# An antibody Fv against a bacterial DUF4258 protein

The surface covered by this antibody Fv was a largely helical face of a bacterial DUF4258 domain-containing protein, together with neighboring strand and loop residues. None of the binders was made or tested, so every structure and every effect on binding described here is a computed prediction.

Target sequence: MINHILSLIDNNEYYITQHAHIEMYEELYTIEDVILGIKNGEIIEQYPEHKRGPCCLISGKTNKNRPIHIVTTTTQEKLIIITVYEPTKPKWISPTKRG

Starting Fv: VH: QVQLVQSGAEVRKPGASVTVSCKTSGYTFDDYLLVWVRQAPGQGLEWMGVIALEDGKAYFAQKFKGRVTLTRDTSTSTVFMELSSLRSDDTAIYYCARDNNSGALLGVFRSLGFWGQGTLVTVSS VL: DIVMTQSPLSLPVTPGEAASISCRSSQSLLYTNGNNLLDWYLQKPGQSPQLLIYLASKQFTGVPHRFSGSGSGTEFTLKISRVEAEDVGVYYCMQSLSPRTFGQGTKVEIK

Computed backbone of the complex, before any changes:
């Protein structure tokens, strides 16, 4: 799963949803922050029944060591970046643990 | 044929509000981001903000936060930009522009390939 | 915010001559896939801006081949190989890394 995601990133085979794009502005994440977060991140949740098909939650870090969460599709020929946000309390007590 | 047609010129006094509309045609309305840019007389281009037409979520440049509202009406394929608490230095031509990403999904390519004709807003005492 | 600085701000040209416009960004526009998120726009007198070049070097649909873009990171150039009378107007670079900002513009005019 993660190797497929990383292959799509390396081949420039990804899209960012309108929603994720606005979230990047709000959270002050660049496209580079998202890509680096995926490359250094780990899959911490899976959502097989998501409306866009099977998805996962990746927890990673930006170049400035900010935590970043990215929700992406897992099985498609293109990676669809659906949601991007900084994990914060109370919903997340740490970058990898729900509250 | 992609078209963005804006409402006509407006004159306002300081402290008032103005709404500029941008009616779109020739593509699927809610598949793209729509951007607002302004240009004061004799000046360069200034990005104001963006709206996601799929869900209506918007982001504004810091200079305009608190004074700009972006809304859309999917049934008429129209986006509205409201600027409040007008000042004389808000006198400008206001443009809507479409992000060049195609379809319902956005890539990293975010150029402004299609522009409205512009709307002159004059704020005078 | 990423500051975009253009030079020159005014560029008188003779038709048939080459022209070159520079754009510098306060931080790199290169992201991990080797793409530079830099556009060039032309605003002809009395018209809306029009896209010429995207991703630093790619021509938009219908743009004449005499327009070319180059550069990477923080330094970018728009070249017009042979200026025509229809090329007069103000040229802007824009970064789209986020949030978007424009250069000050370069006014190209026939001398």
């Amino acid at each position: 799963m993660i190797n497929h995601i990383l292959s799509l990133i390396d081949n420039n085979e990804y899209y960012i949803t309108q929603h994720a794009h606005i979230e990047m502005y709000e959270e002050l994440y660049t496209i580079e922050d998202v890509i680096l977060g995926i490359k250094n991140g780990e899959i911490i949740e899976q959502y097989p029944e998501h409306k866009r098909g099977p998805c996962c939650l990746i927890s990673g870090k930006t170049n400035k060591n900010r935590p970043i969460h990215i929700v992406t599709t897992t099985t498609q020929e293109k990676l669809i970046i659906i949601t991007v946000y900084e994990p914060t309390k109370p919903k997340w007590i740490s970058p990898t643990k729900r509250g | 044929q992609v078209q963005l047609v804006q409402s006509g010129a407006e004159v306002r006094k300081p402290g008032a509000s103005v709404t500029v509309s941008c009616k779109t045609s020739g593509y699927t309305f809610d598949d793209y981001l729509l951007v607002w840019v302004r240009q004061a007389p004799g000046q360069g281009l200034e990005w104001m903000g963006v709206i996601a037409l799929e869900d209506g979520k918007a982001y504004f440049a810091q200079k305009f936060k608190g004074r700009v509202t972006l809304t859309r009406d999917t049934s008429t394929s129209t986006v509205f930009m409201e600027l409040s608490s007008l000042r004389s230095d808000d006198t400008a031509i206001y443009y809507c522009a479409r992000d060049n990403n195609s379809g319902a999904l956005l890539g990293v390519f975010r150029s402004l390939g299609f522009w409205g004709q512009g709307t002159l807003v004059t704020v005078s005492s | 915010d990423i500051v975009m600085t253009q030079s020159p701000l005014s560029l008188p040209v003779t038709p048939g001559e080459a022209a070159s416009i520079s754009c510098r960004s306060s931080q790199s526009l290169l992201y991990t896939n080797g793409n530079n998120l830099l556009d060039w726009y032309l605003q002809k007198p009395g018209q809306s801006p029009q896209l010429l070049i995207y991703l630093a070097s790619k021509q938009f649909t219908g743009v004449p081949h005499r327009f070319s873009g180059s550069g990477s990171g923080t330094e970018f150039t728009l070249k017009i190989s042979r200026v025509e009378a229809e090329d007069v107007g103000v040229y802007y670079c824009m970064q789209s890394l986020s949030p978007r900002t424009f250069g000050q513009g370069t006014k190209v005019e026939i001398k």

Numbering runs sequentially along each chain. Binder residues are marked VH or VL, and residues without a chain label belong to the target.

At the outset, CDR-H1 and CDR-H2 gathered around Gln18, CDR-H2 and CDR-L3 flanked Tyr25, CDR-H3 lay against Tyr14 through Ile16, and CDR-L1 covered Ile31 and Ile35. Each mutant was built on the current lead, initially the starting Fv, and compared with it.

## The light-chain loops

VL Thr32Arg, in CDR-L1, was predicted to be severely damaging. The threonine had packed against Ile35, whereas the arginine mutant could not be placed on the target with confidence. A long, charged side chain probably fitted poorly against this hydrophobic helix residue.

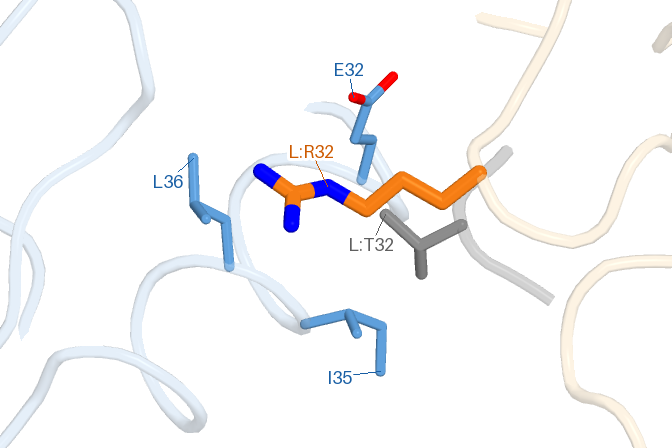
VL Thr32Arg near Glu32, Ile35 and Leu36, with the old side chain in gray, the new one in orange and target residues in blue. Here and below, any dashes link polar atoms that lie close in one sampled model; the discussion ignores those that don't recur across predictions.

VL Ser98Tyr, in CDR-L3, was predicted to be tolerated, scoring level with the current lead. The serine had rested on Tyr25, while the tyrosine lay against Thr30, and the hydrogen bond from VH Arg110 to His21 disappeared. The ring apparently found room but brought no net gain, and it was not kept.

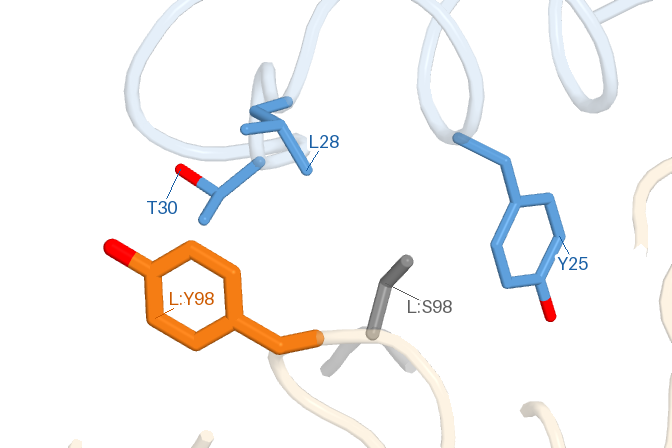
VL Ser98Tyr with the target's Tyr25, Leu28 and Thr30.

## Around the Gln18 to Glu26 helix

VH Tyr59Asp, in CDR-H2, was expected to hurt badly. The tyrosine had packed against Tyr25 and Glu26, and with aspartate no reliable complex emerged. The replacement removed a broad aromatic surface and put a negative charge near Glu26, either of which could have been responsible.

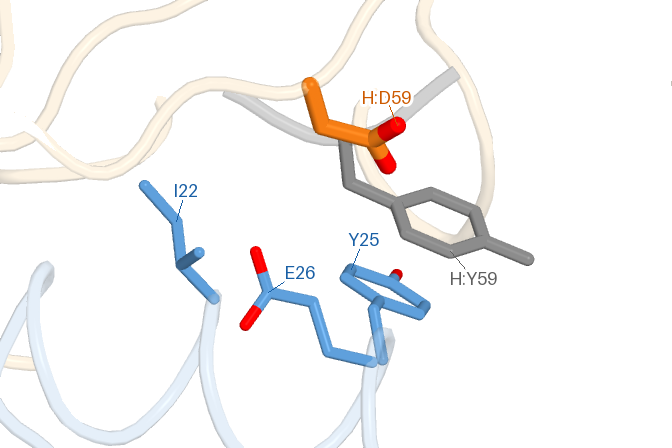
VH Tyr59Asp with the target's Ile22, Tyr25 and Glu26.

VH Ala52Ser, in the same loop, was predicted to be harmless but no improvement. Alanine had packed against Gln18 and Ile22. Serine stayed against Gln18 and hydrogen-bonded to it, but no longer packed on Ile22. The polar gain may simply have offset the hydrophobic loss, and the current lead kept its alanine.

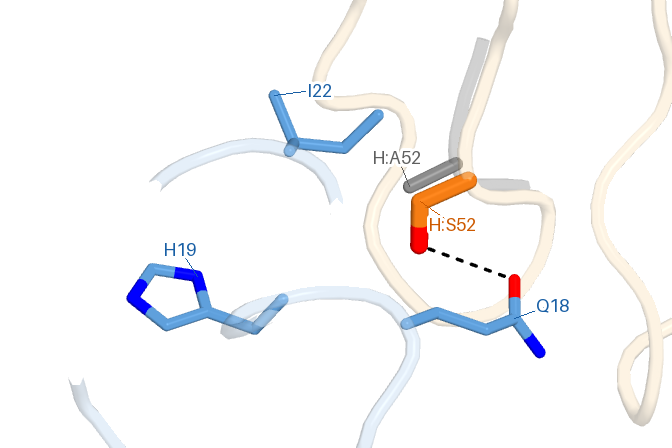
VH Ala52Ser with the target's Gln18, His19 and Ile22.

VH Glu54Phe scored far below the current lead. This CDR-H2 glutamate had hydrogen-bonded to Gln18 through the backbone, and the phenylalanine mutant had no dependable binding pose. Since phenylalanine could in principle make the same bond, that contact did not explain the result. Perhaps the ring disturbed the loop, or the negative charge had suited the nearby Lys51 and Arg52.

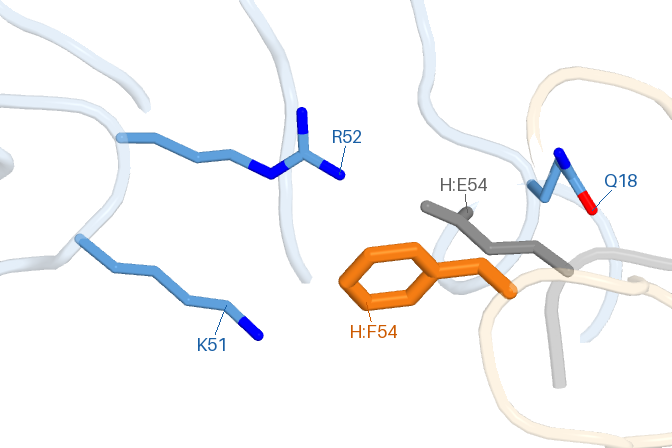
VH Glu54Phe with the target's Gln18, Lys51 and Arg52.

VH Ala52Ile was predicted to be very harmful. Where alanine had fitted against Gln18 and Ile22, isoleucine left the placement of the Fv uncertain. Taken with the tolerated serine, this suggested a space limited by size: either small residue fitted, while a larger, branched one probably crowded the helix.

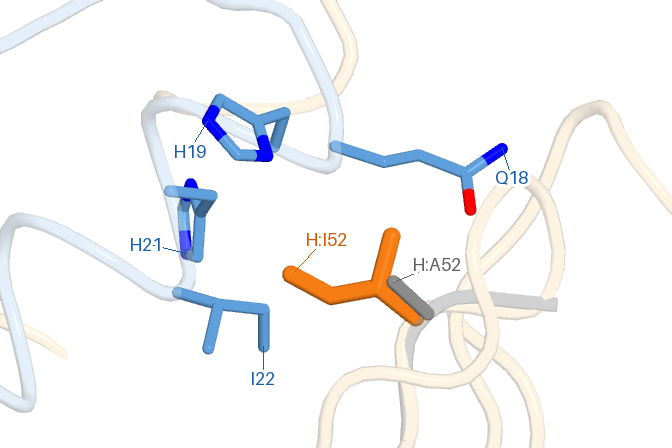
VH Ala52Ile laid onto the earlier design's pose, with the target's Gln18, His19, His21 and Ile22.

VH Asp31Tyr, in CDR-H1, was expected neither to help nor to hurt. Both residues made a backbone hydrogen bond to Gln18, and the ring added no contact. The side chain seemed to matter little here, and the replacement was not carried forward.

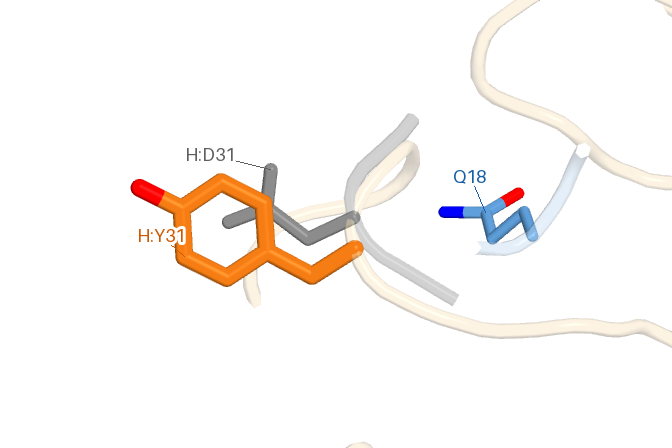
VH Asp31Tyr with the target's Gln18.

## The CDR-H3 and CDR-L3 loops

VH Gly103Glu, in CDR-H3, was predicted to be highly advantageous and became the current lead. Glycine had made no lasting contact with the target. Glutamate packed against Tyr15 and Lys78 and formed salt bridges with Arg52 and Lys78, pairing its carboxylate with positive charges on the target's loops.

Nearby, VH Asn101 began to pack against Tyr15 and to hydrogen-bond with His21 and the Ile16 backbone. The new charge pairs and this closer engagement of the loop probably outweighed the loss of VH Val50 packing on Ile22 and of the VL Asn33 hydrogen bond to Asn12.

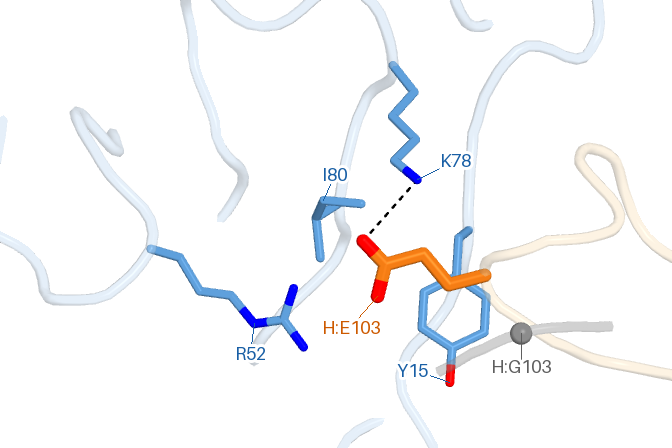
VH Gly103Glu, with the old binder laid onto the new pose, beside the target's Tyr15, Arg52, Lys78 and Ile80.

VL Pro99Ile, in CDR-L3, scored about the same as the current lead and was not retained. Isoleucine packed against Tyr25 as proline had, suggesting that either nonpolar side chain could serve. Elsewhere, VL Leu97 gained a backbone-to-backbone hydrogen bond with Ile31, while VH Asn101 stopped packing on His21.

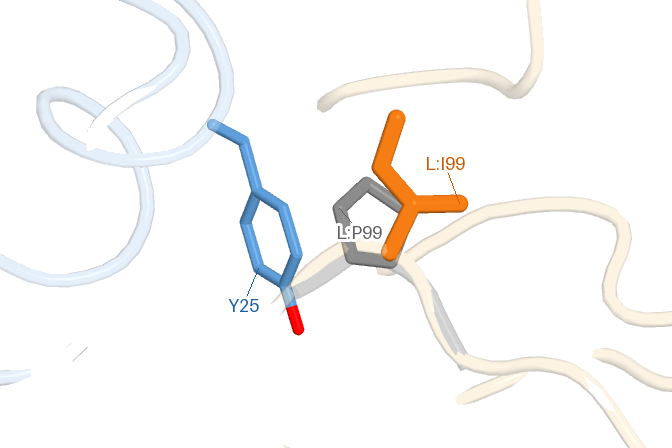
VL Pro99Ile with the target's Tyr25.

## The CDR-H2 and CDR-H3 loops

VH Ala58Ser, in CDR-H2, was predicted to be strongly damaging. Alanine had only grazed Ile22, and serine only grazed Ile22 and Glu26. Farther away, VH Leu106 lost its packing on Glu13 and VL Leu37 its packing on Ile31, while VH Asp55 gained a hydrogen bond to His19 and VL Thr32 came against Glu32. These scattered shifts did not clearly account for so large an effect.

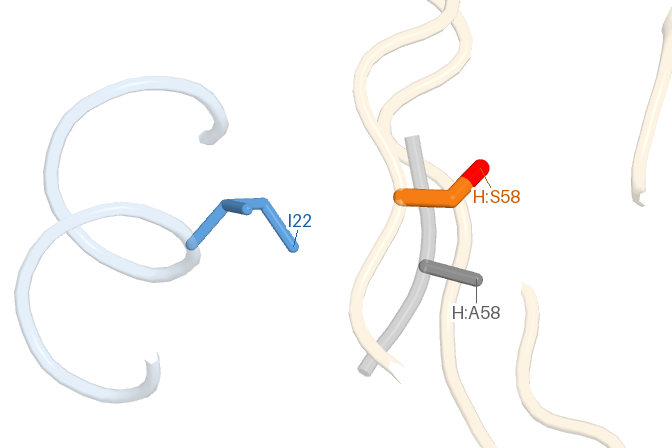
VH Ala58Ser with the target's Ile22.

VH Ser102Ala, in CDR-H3, was expected to hurt considerably. Serine had just brushed Tyr15, and alanine made no stable contact. The neighboring VH Asn101 lost its packing on Tyr15 and its hydrogen bond to the Ile16 backbone, and VH Leu106 came away from Glu13. New CDR-H2 contacts with His19 and Ile22 did not compensate. The serine hydroxyl may have helped shape the loop so that its neighbors could reach the target.

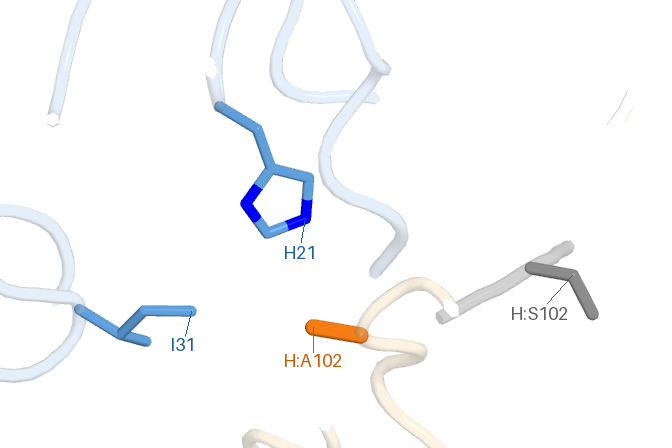
VH Ser102Ala, with the old binder laid onto the new pose, beside the target's His21 and Ile31.

VH Glu103Asp scored well below the current lead, a large drop. Glutamate had packed against Tyr15 and Lys78 and paired with Arg52 and Lys78, but the aspartate mutant yielded no trustworthy pose. Aspartate has the same charge and is one methylene shorter, so reach was the likely difference. Because glycine had allowed a complex, aspartate may also have carried a cost of its own, such as a charge stranded short of its partners.

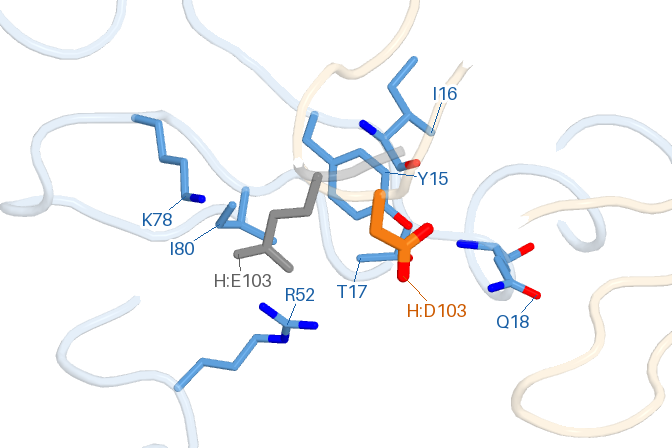
VH Glu103Asp laid onto the earlier design's pose, with the target's Tyr15, Ile16, Thr17, Gln18, Arg52, Lys78 and Ile80.

VH Leu53Thr, in CDR-H2, was predicted to be helpful and joined VH Glu103 in the current lead. Threonine kept leucine's backbone hydrogen bond to Gln18, while the adjacent VH Glu54 stopped packing on that residue. The contacts offered no explanation for the gain, though a smaller, more polar side chain may have suited the loop.

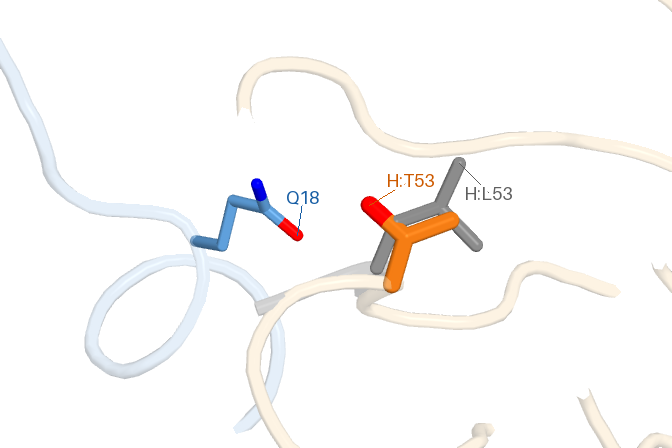
VH Leu53Thr with the target's Gln18.

## CDR-L1 and the Ile31 to Lys39 helix

VL Leu37Tyr was predicted to be harmful, though less so than the most damaging replacements, and was dropped. Both side chains packed against Ile31. With tyrosine, VL Asn33 gained a hydrogen bond to Tyr14, but VL Leu97 lost its packing on Thr30. The larger ring may have nudged the light chain out of a better fit.

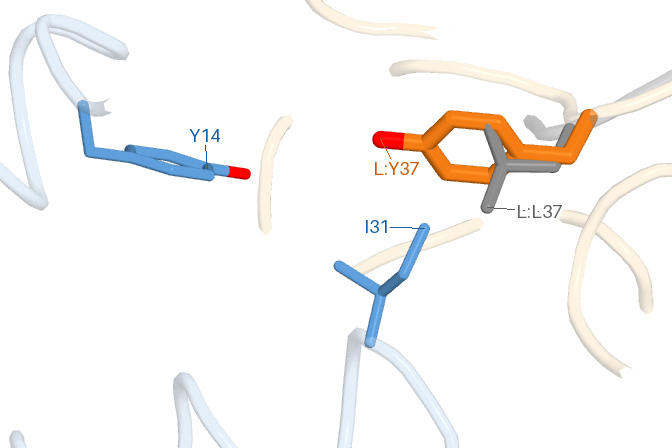
VL Leu37Tyr with the target's Tyr14 and Ile31.

VL Thr32Ser scored above the current lead and took its place. Threonine had by then been packing against Ile35 and hydrogen-bonding to Lys39, whereas serine made only glancing contact with Ile9, Tyr14, Ile35 and Lys39. Meanwhile, in CDR-H3, VH Leu106 gained packing on Tyr14 and VH Phe109 on Tyr14 and Ile16, as VH Val108 withdrew from Tyr14 and Ile31. Removing a methyl group may have let the Fv settle more favorably, a preference for small size that also fitted the arginine result.

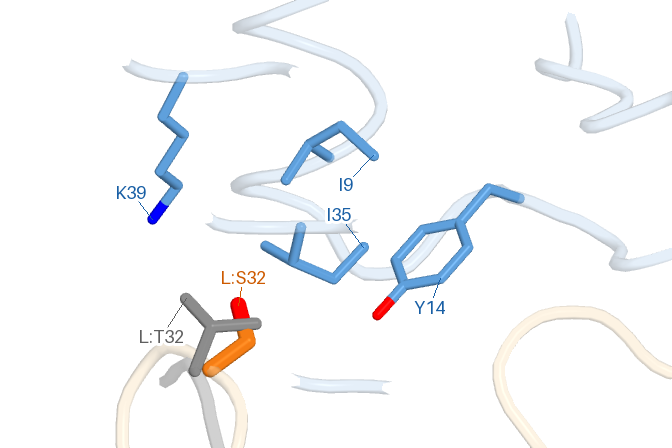
VL Thr32Ser with the target's Ile9, Tyr14, Ile35 and Lys39.

## The whole interface

The best design carried VH Leu53Thr + VH Gly103Glu + VL Thr32Ser. It scored far above the starting Fv, and its interface was predicted with confidence.

Final Fv: VH: QVQLVQSGAEVRKPGASVTVSCKTSGYTFDDYLLVWVRQAPGQGLEWMGVIATEDGKAYFAQKFKGRVTLTRDTSTSTVFMELSSLRSDDTAIYYCARDNNSEALLGVFRSLGFWGQGTLVTVSS VL: DIVMTQSPLSLPVTPGEAASISCRSSQSLLYSNGNNLLDWYLQKPGQSPQLLIYLASKQFTGVPHRFSGSGSGTEFTLKISRVEAEDVGVYYCMQSLSPRTFGQGTKVEIK

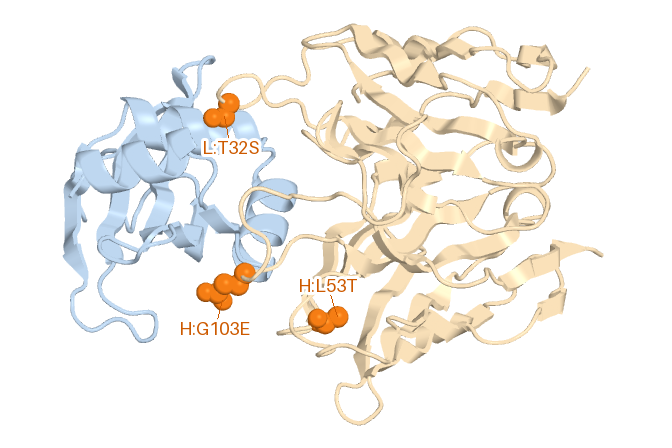
The final complex, with the target in pale blue, the binder in pale orange and the side chains that differ from the start as orange spheres.

The predictions favored an acidic side chain long enough to reach Arg52 and Lys78, supplied by VH Glu103. Around it, CDR-H3 held the target's strand through hydrogen bonds from VH Asn101 and VH Gly107 and hydrophobic packing from VH Leu106 and VH Phe109. VH Asn101 and VH Arg110 hydrogen-bonded to His21, and serine was preferred to alanine at VH 102.

On the helices, the models favored backbone hydrogen bonds to Gln18, threonine at VH 53, a small residue at VH 52 and the aromatic VH Tyr59 against Tyr25 and Glu26. Leucine at VL 37 suited Ile31, and serine did best at VL 32. Side-chain choice seemed freer at VH 31, VL 98 and VL 99.

The predictions argued against added bulk at VH 52, VL 32 and VL 37, aspartate at VH 59 or VH 103, phenylalanine at VH 54 and serine at VH 58. Even residues that scarcely met the target called for care, since small replacements there brought large predicted losses.